User: I want to learn what makes a nanobody suit the bacteriophage T5 Orf172 DNA-binding domain-containing protein. Here are the two sequences, each numbered sequentially from its first residue.
Target: MLEAITPIYEGKAELINKQIAPIVDKFERGYLYVLRLTNGYTKIGISADPTLRLKSLKRGLRSTGVEFDKLWLSVSHINYKENEKEALSFLAEKKKDGEFFKVSFKEALSVVKDLSVKTSFSLEEVEEKEAQRAKFNNWLNDIHGLPRQQKN
Starting nanobody: QVQLQESGGGLVQAGGSLRLSCAASGGTFSYFSVGWFRQAPGKEREFVAASPGNSPSTYYADSVRGRFTISRDNAKNTVYLEMNSLKPEDTAVYYCAAQYGAIVVEFFEKYAQFWGQGTQVTVSS

Here is the predicted structure of the unmutated complex.
Amino acid sequence: MLEAITPIYEGKAELINKQIAPIVDKFERGYLYVLRLTNGYTKIGISADPTLRLKSLKRGLRSTGVEFDKLWLSVSHINYKENEKEALSFLAEKKKDGEFFKVSFKEALSVVKDLSVKTSFSLEEVEEKEAQRAKFNNWLNDIHGLPRQQKN
Amino acid sequence: QVQLQESGGGLVQAGGSLRLSCAASGGTFSYFSVGWFRQAPGKEREFVAASPGNSPSTYYADSVRGRFTISRDNAKNTVYLEMNSLKPEDTAVYYCAAQYGAIVVEFFEKYAQFWGQGTQVTVSS
């Protein structure tokens, strides 16, 4: 079931470093973020580890005099890659420089606030994922001459 | 859906101890950030403690630091709040709250996805 996207943080970007614990969910969950720079450009991006991602982006800007201004950071969710693609499609006609768009923070937020999130898998989806895992493992076992694994 | 159930509240004398429990169902608990809030009569609800997802870090309000300990048992989908050296001003309804993924502590109350019904703690003089 899809839910309305909500943030875990919105405000000045320098405050994000205070009390966010990293969640390592790189293969199944991640975060969508909106980051405004002091030069008026805004990035919409994703990361499984937003603290590390923001640190890396800040390092890349160190020599430019450009700083972070505002940050909006989503709840952790499963469909974050799809949500990034959808959000960026709404900005396809906007002027950009690399991965940064010449749009206001408010305009970028209006794009992401209408997105939906999936925060958990259904029982049926878990069963399907386990069946697909078993099928892949059986393929691996077949090419190595090992016994097949049954679906759980 | 995720459901939270608090337990362990009650009446205790000042200086005493209680342990609150928050049991969660309906999700992969290791991905939840979980915390405790409290609301005294006539006051706004306030943050007490938080145990973010799969991080060993813990966070406490200044008024309880050193007296309260939050801990979690992911195998049992349960979070605990051990309260020691209790004072009359600790009297409140204590609420468990949870959110998938990371939290920013000052925004946790605003954006928490799941809440328990609360458990009363009363500390007598």
How does the starting design sit on the target?

Reply: Mostly through CDR3. There, Y100 rests on target T119 and S120, V104 on Y9 and I20, F107 on Y9, and Y111 on P7 and I8. A102 sits against target I20 and Y31, and its backbone hydrogen-bonds to that Y31. The other loops add less: the binder's own Y31, in CDR1, lies on target D25, and P52, in CDR2, on A21. Everything here, poses and binding verdicts alike, comes from structure prediction; nothing has been measured. This design is the first baseline.

User: Take Y59E in CDR2 with G101W and F107Y in CDR3. What happens?

Reply: Predicted binding is strongly reduced, so the baseline stays. Before the change, Y59 lightly touches target Q19 and I20, G101 sits near I23, Y31 and S76, and F107 lies on Y9. The new design gets no reliable placement, so its contacts can't be read. A likely factor is size, since tryptophan is far bulkier than the glycine it replaces, but the three substitutions can't be separated.

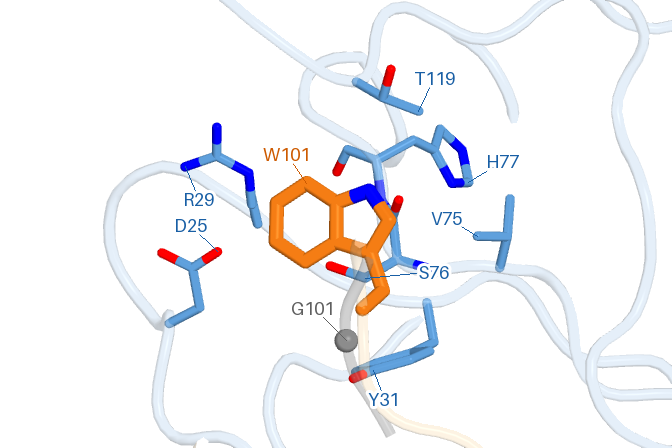
Close-up of G101W, laid onto the earlier design's pose, with the old side chain gray, the new one orange and target residues including R29, Y31, S76 and T119 blue. Only one of the repeated predictions is pictured each time, with dashes for its possible hydrogen bonds; the text goes by what most predictions agree on, which may be fewer bonds.

User: What about S55L alone, in CDR2?

Reply: S55L is a poorer predicted binder than the baseline and is not kept. S55 only grazes target P22, and the leucine version has no dependable pose to compare. Leucine beside proline looks reasonable on paper, so the contacts don't explain this result.

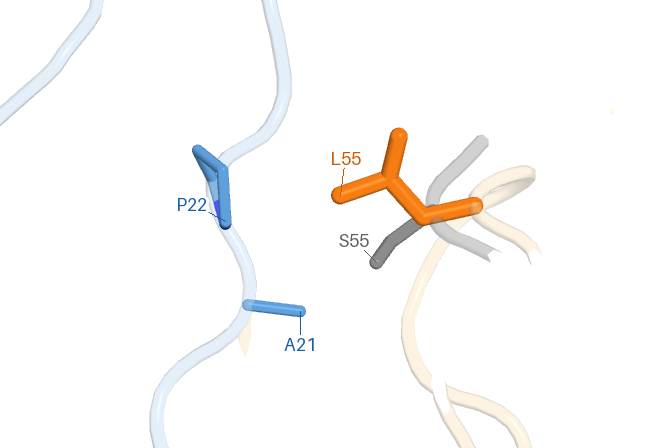
Close-up of S55L, laid onto the earlier design's pose, near target A21 and P22.

User: Now Y31N in CDR1, P52A in CDR2 and A102Q in CDR3, all together.

Reply: This trio is predicted to impair binding, and the baseline is unchanged. It alters three contact points at once: binder Y31 on target D25, P52 on A21, and A102 on I20 and Y31. The model can't place the result firmly. Asparagine and alanine are smaller than the residues they replace, so lost contact surface may contribute, but no single substitution can be blamed.

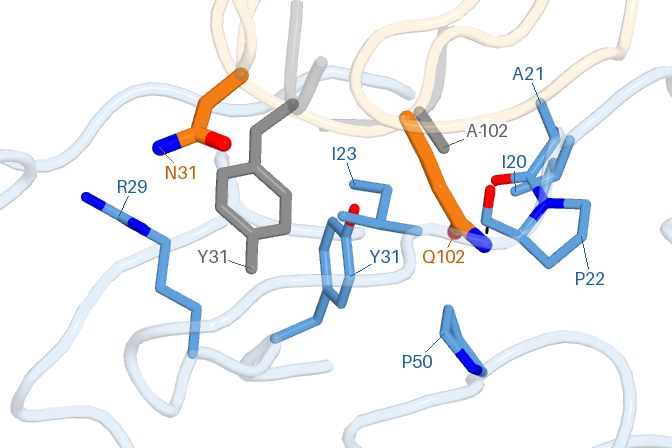
Close-up of A102Q and Y31N, with target residues including I20, I23, R29 and Y31.

User: Next is F107Q in CDR3, swapping an aromatic ring for a polar side chain.

Reply: Predicted binding is improved, and F107Q joins the baseline. Q107 still lies on target Y9, as F107 did, and its side chain now hydrogen-bonds to the backbone of E10. Nearby, Q99 gains contact with I8. Glutamine probably helps because its amide can form a hydrogen bond that phenylalanine's ring can't.

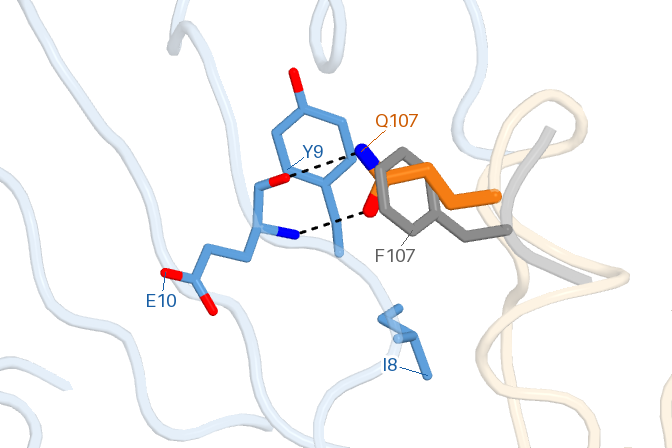
Close-up of F107Q, with target residues I8, Y9 and E10.

User: And N54G, in CDR2?

Reply: Predicted binding is unchanged, and N54 stays. Asparagine makes light contact with target I23, V24 and D25; glycine makes equally light contact with P22 and V24. With so little at stake in either case, a neutral result is unsurprising.

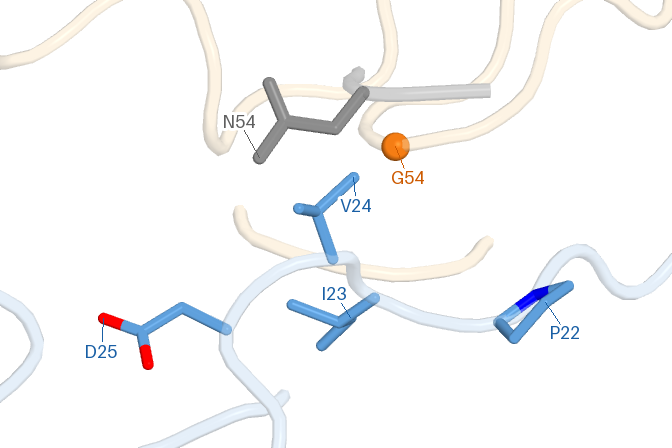
Close-up of N54G, with target residues P22, I23, V24 and D25.

User: What do Y100W, G101L and V104D do together in CDR3?

Reply: The modelled interface deteriorates sharply, so none of them is kept. In the baseline, Y100 rests on target T119, G101 sits lightly by I23, Y31 and S76, and V104 lies on Y9 and Q19. The altered loop has no trustworthy pose. V104D may matter, as it puts a negative charge where a nonpolar side chain meets an aromatic one, but the design doesn't isolate it.

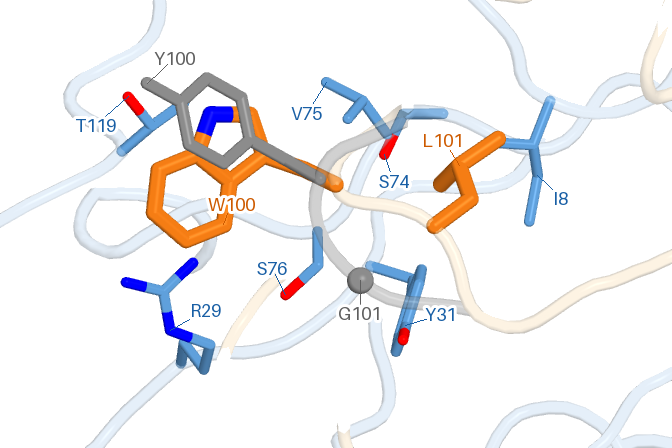
Close-up of Y100W and G101L, laid onto the earlier design's pose, with target residues including R29, Y31, S76 and T119.

User: Y111 has a large contact area near the end of CDR3. What does Y111S do?

Reply: It leaves predicted binding about the same, and the baseline keeps Y111. The tyrosine lies on target P7, I8 and Y9, while serine only brushes P7 and I8, and Q99 also loses its contact with I8. Those losses would suggest a weaker design, so the contacts alone don't account for the outcome.

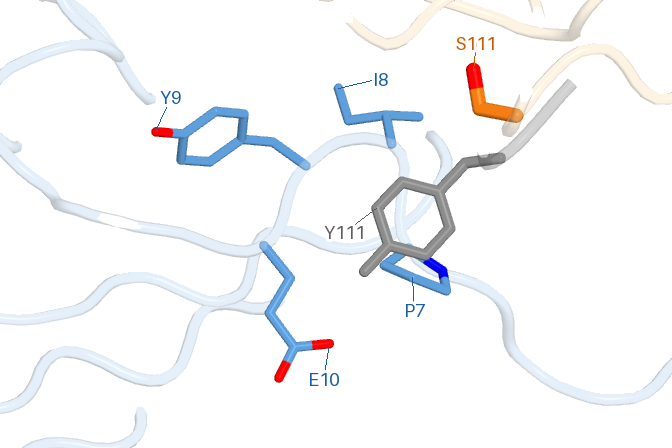
Close-up of Y111S, with target residues P7, I8, Y9 and E10.

User: Then Y100T, also in CDR3?

Reply: Y100T is a better predicted binder and becomes part of the baseline. Threonine keeps the contact with target T119 despite its smaller size, and the binder's Y31 now also rests on R29. One inference is that a compact side chain fits this spot more easily than a large ring.

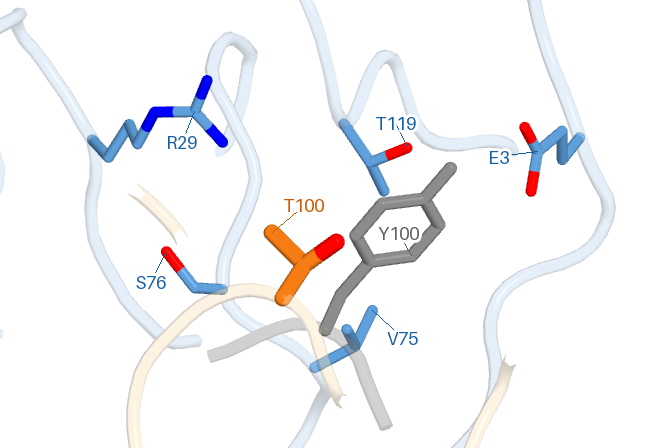
Close-up of Y100T, with target residues including R29, S76 and T119.

User: Try T28I in CDR1 with Q99S and A102G in CDR3.

Reply: Taken together, they leave predicted binding level with the baseline, which stays as it was. I28 finds target L123, where T28 had no steady contact. S99 loses Q99's contact with I8. G102 gives up alanine's packing on I20 and Y31 but keeps the backbone hydrogen bond to target Y31. Elsewhere, binder Y31 gains contact with D25 and a backbone hydrogen bond to R29, and V104 reaches I16. Gains and losses may simply offset each other.

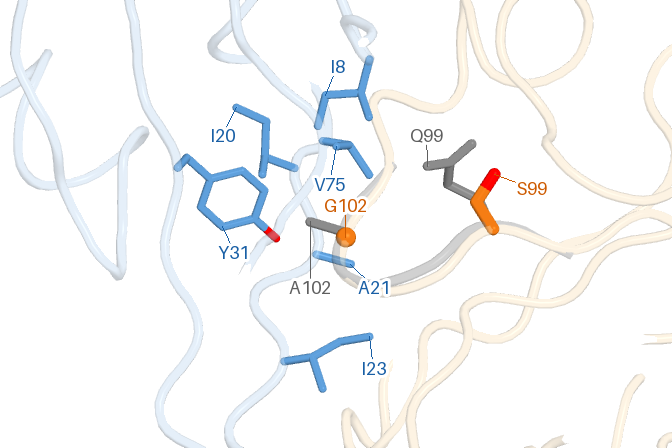
Close-up of A102G and Q99S, with target residues including I8, I20, I23 and Y31.

User: How about G101R, A102L and V105I, three neighbors or near neighbors in CDR3?

Reply: Predicted binding falls a long way, and the baseline stands. G101 is only in light contact with target I23, Y31 and S76; A102 packs against I20 and Y31 and hydrogen-bonds to Y31 through its backbone; V105 shares a backbone-to-backbone hydrogen bond with Q19. No reliable pose shows what survives. All three new side chains are larger, so crowding is a plausible cause, though which one matters is unknown.

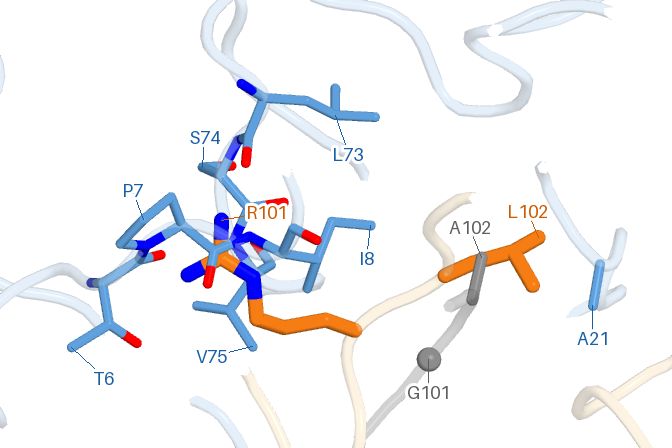
Close-up of A102L and G101R, laid onto the earlier design's pose, with target residues including P7, I8, A21 and V75.

User: Consider F29V and V34I in CDR1, plus Q107G in CDR3.

Reply: This combination is a much poorer predicted binder, and the baseline is kept. Neither F29 nor V34 has a steady target contact, whereas Q107 lies on target Y9 and hydrogen-bonds to the backbone of E10. Glycine has no side chain to make that bond, which may explain part of the drop. The CDR1 substitutions can't be ruled out, and the new pose is too uncertain to help.

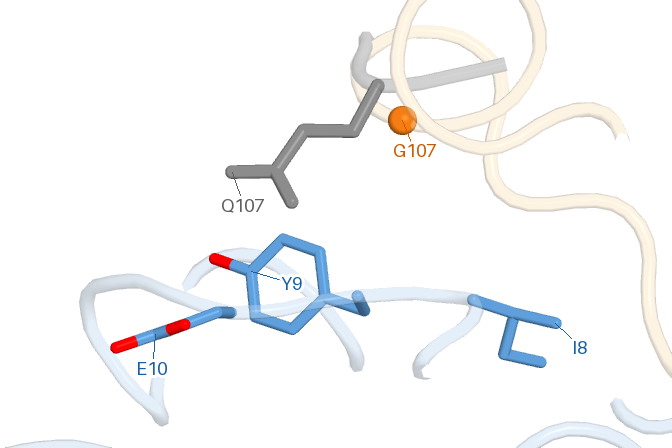
Close-up of Q107G, with target residues I8, Y9 and E10.

User: What of F29I in CDR1 with A102G and E109Q in CDR3?

Reply: The modelled interface improves, and all three substitutions enter the baseline. Positions 29 and 109 have no steady target contact before or after. G102 loses alanine's packing but keeps its backbone hydrogen bond to target Y31. Around it, T100 gains a hydrogen bond to R29, while binder Y31 trades its packing on R29 for a backbone hydrogen bond to the same residue. Those new bonds may underlie the gain, but credit can't be divided among the three.

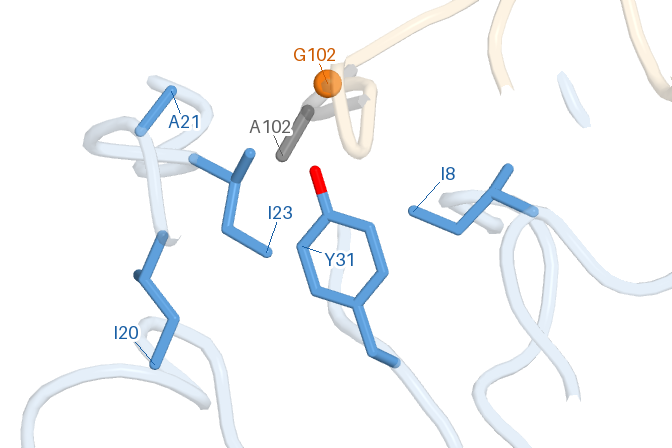
Close-up of A102G, with target residues I8, I20, A21, I23 and Y31.

User: On that baseline, V34I in CDR1 comes with T100Y and Q107N in CDR3. The outcome?

Reply: Predicted binding is greatly reduced, and the baseline holds. Y100 keeps the hydrogen bond to target R29 and touches S76 as well as T119. N107, however, only skims I8, Y9 and E10, losing glutamine's hydrogen bond. Binder Y31 loses its bond to R29, Y59 its contact with A21, and E106 its packing on Q19. Asparagine's shorter side chain may be part of the problem, but the three came as a set.

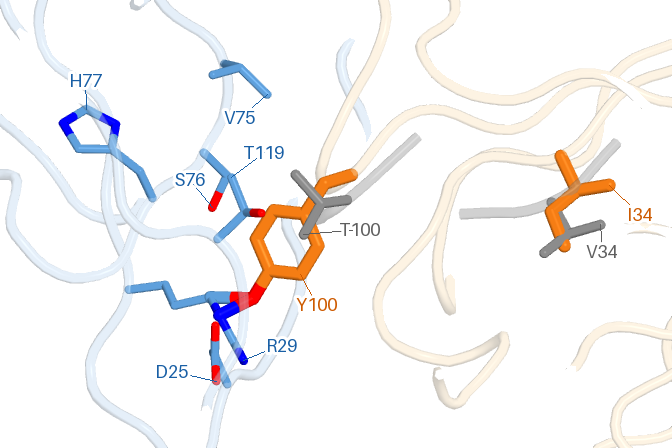
Close-up of T100Y and V34I, with target residues including D25, R29, S76 and T119.

User: And Q99W by itself, in CDR3?

Reply: Q99W is predicted to impair binding severely, so Q99 remains. Glutamine packs on target I8; tryptophan hardly meets it. T100 shifts its hydrogen bonding from R29 to S76, and Q107 loses its bond to the backbone of E10. The likeliest reading is that so large a side chain disturbs its neighbors in the loop.

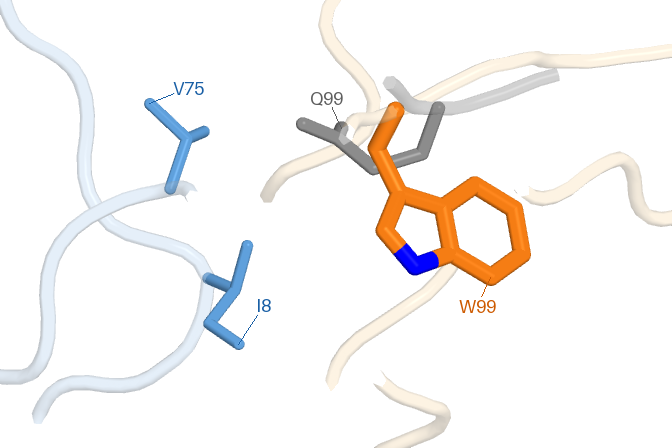
Close-up of Q99W, with target residues I8 and V75.

User: E106D keeps the charge but shortens the side chain. What does it do in CDR3?

Reply: Predicted binding holds steady, and the baseline keeps E106. Glutamate packs on target Q19 and hydrogen-bonds to it, whereas aspartate has no steady contact, perhaps because it is shorter. V104 picks up packing on Q19, which may make up for the loss.

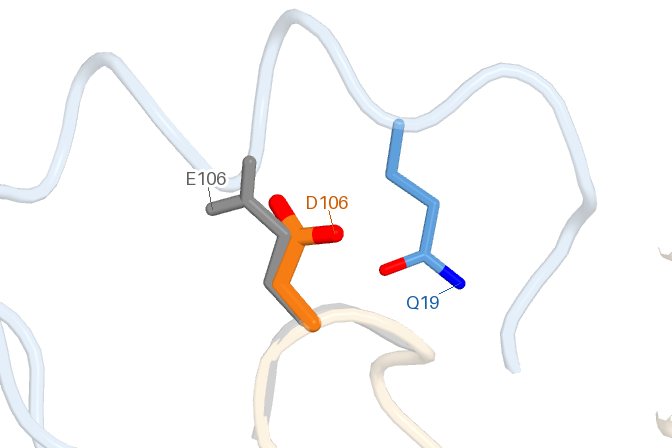
Close-up of E106D, with target residue Q19.

User: S55L again, now on the current baseline?

Reply: This time it makes no real difference to predicted binding, and S55 is retained. Leucine packs on target P22, which serine merely grazes, yet the extra contact brings no predicted gain. The same substitution was harmful on the starting design, so its effect depends on the surrounding sequence, in a way the contacts don't reveal.

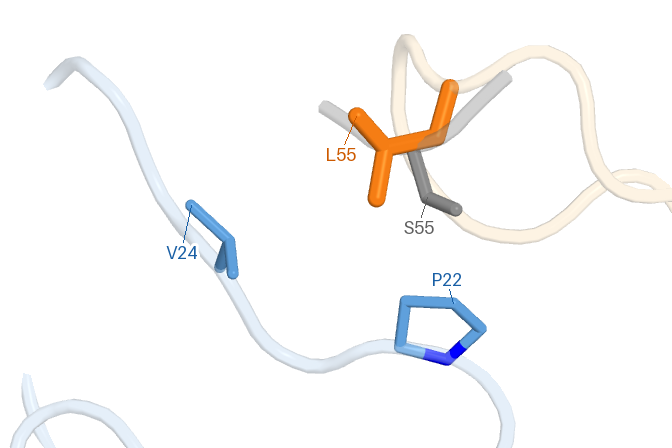
Close-up of S55L, with target residues P22 and V24.

User: And N54S, next door in CDR2?

Reply: Predicted binding is essentially the same, and the baseline keeps N54. Asparagine and serine both make faint contact with target V24, D25 and K26. Y59 gains packing on I20 and V104 on Q19, but these additions don't lift the prediction.

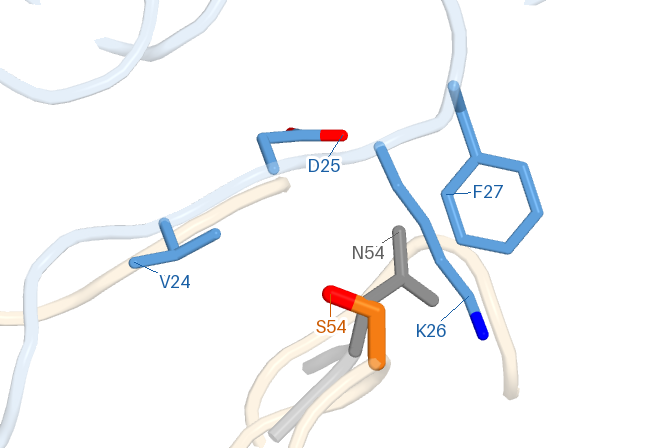
Close-up of N54S, with target residues V24, D25, K26 and F27.

User: Which design does that leave as the best, and how does it sit?

Reply: It is the baseline carrying F107Q, Y100T, F29I, A102G and E109Q, predicted to be a far better binder than the starting design, with a confidently modelled interface.
Best design: QVQLQESGGGLVQAGGSLRLSCAASGGTISYFSVGWFRQAPGKEREFVAASPGNSPSTYYADSVRGRFTISRDNAKNTVYLEMNSLKPEDTAVYYCAAQTGGIVVEQFQKYAQFWGQGTQVTVSS
Q107 lies on target Y9 and hydrogen-bonds to the backbone of E10, with Q99 on I8 and Y111 across P7, I8 and Y9. V104 packs on Y9 and I16, E106 packs on and hydrogen-bonds to Q19, and the backbone of G102 bonds to Y31. T100 touches T119 and bonds to R29. Binder Y31 rests on F27 with a backbone bond to R29, and Y59 sits on A21.

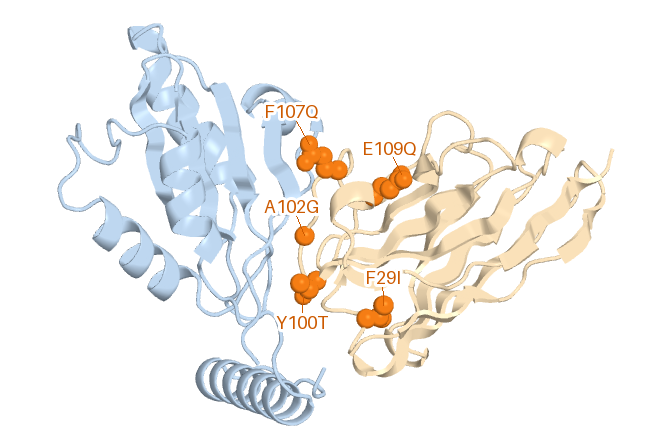
The whole complex, with the target pale blue, the binder pale orange and the side chains that differ from the start shown as orange spheres.

User: So what does this target want from a binder?

Reply: The predictions favor a CDR3 that carries most of the interface with compact or polar side chains, not large ones. The clearest lessons come from substitutions tested alone. Position 107 favors glutamine, which can both cover Y9 and bond to the backbone of E10; phenylalanine is predicted to be poorer, and glycine and asparagine appear only in combinations that fail. Position 100 favors threonine over tyrosine beside T119 and R29. Position 99 suits glutamine against I8, and tryptophan is best avoided there.

Other lessons are more tentative. Glycine at 102 keeps the backbone bond to target Y31 and belongs to an improved combination, while glutamine and leucine appear only in poorer ones. Glycine at 101 looks worth keeping, since tryptophan, leucine and arginine all occur in failed sets. Valine at 104 offers a nonpolar surface to Y9 and I16, and aspartate there is a doubtful choice. Tyrosines at 31 and 59 are sensible to retain, though their replacements were never tested alone.

Some positions seem forgiving. Aspartate can stand in for glutamate at 106, glycine or serine for asparagine at 54, and, on an earlier baseline, serine for tyrosine at 111. Position 55 needs more care, because leucine there is harmful in one background and neutral in another. Extra contact by itself is no guarantee of stronger predicted binding; keeping the hydrogen bonds to E10, R29 and Y31 while avoiding bulk in CDR3 looks like the better guide.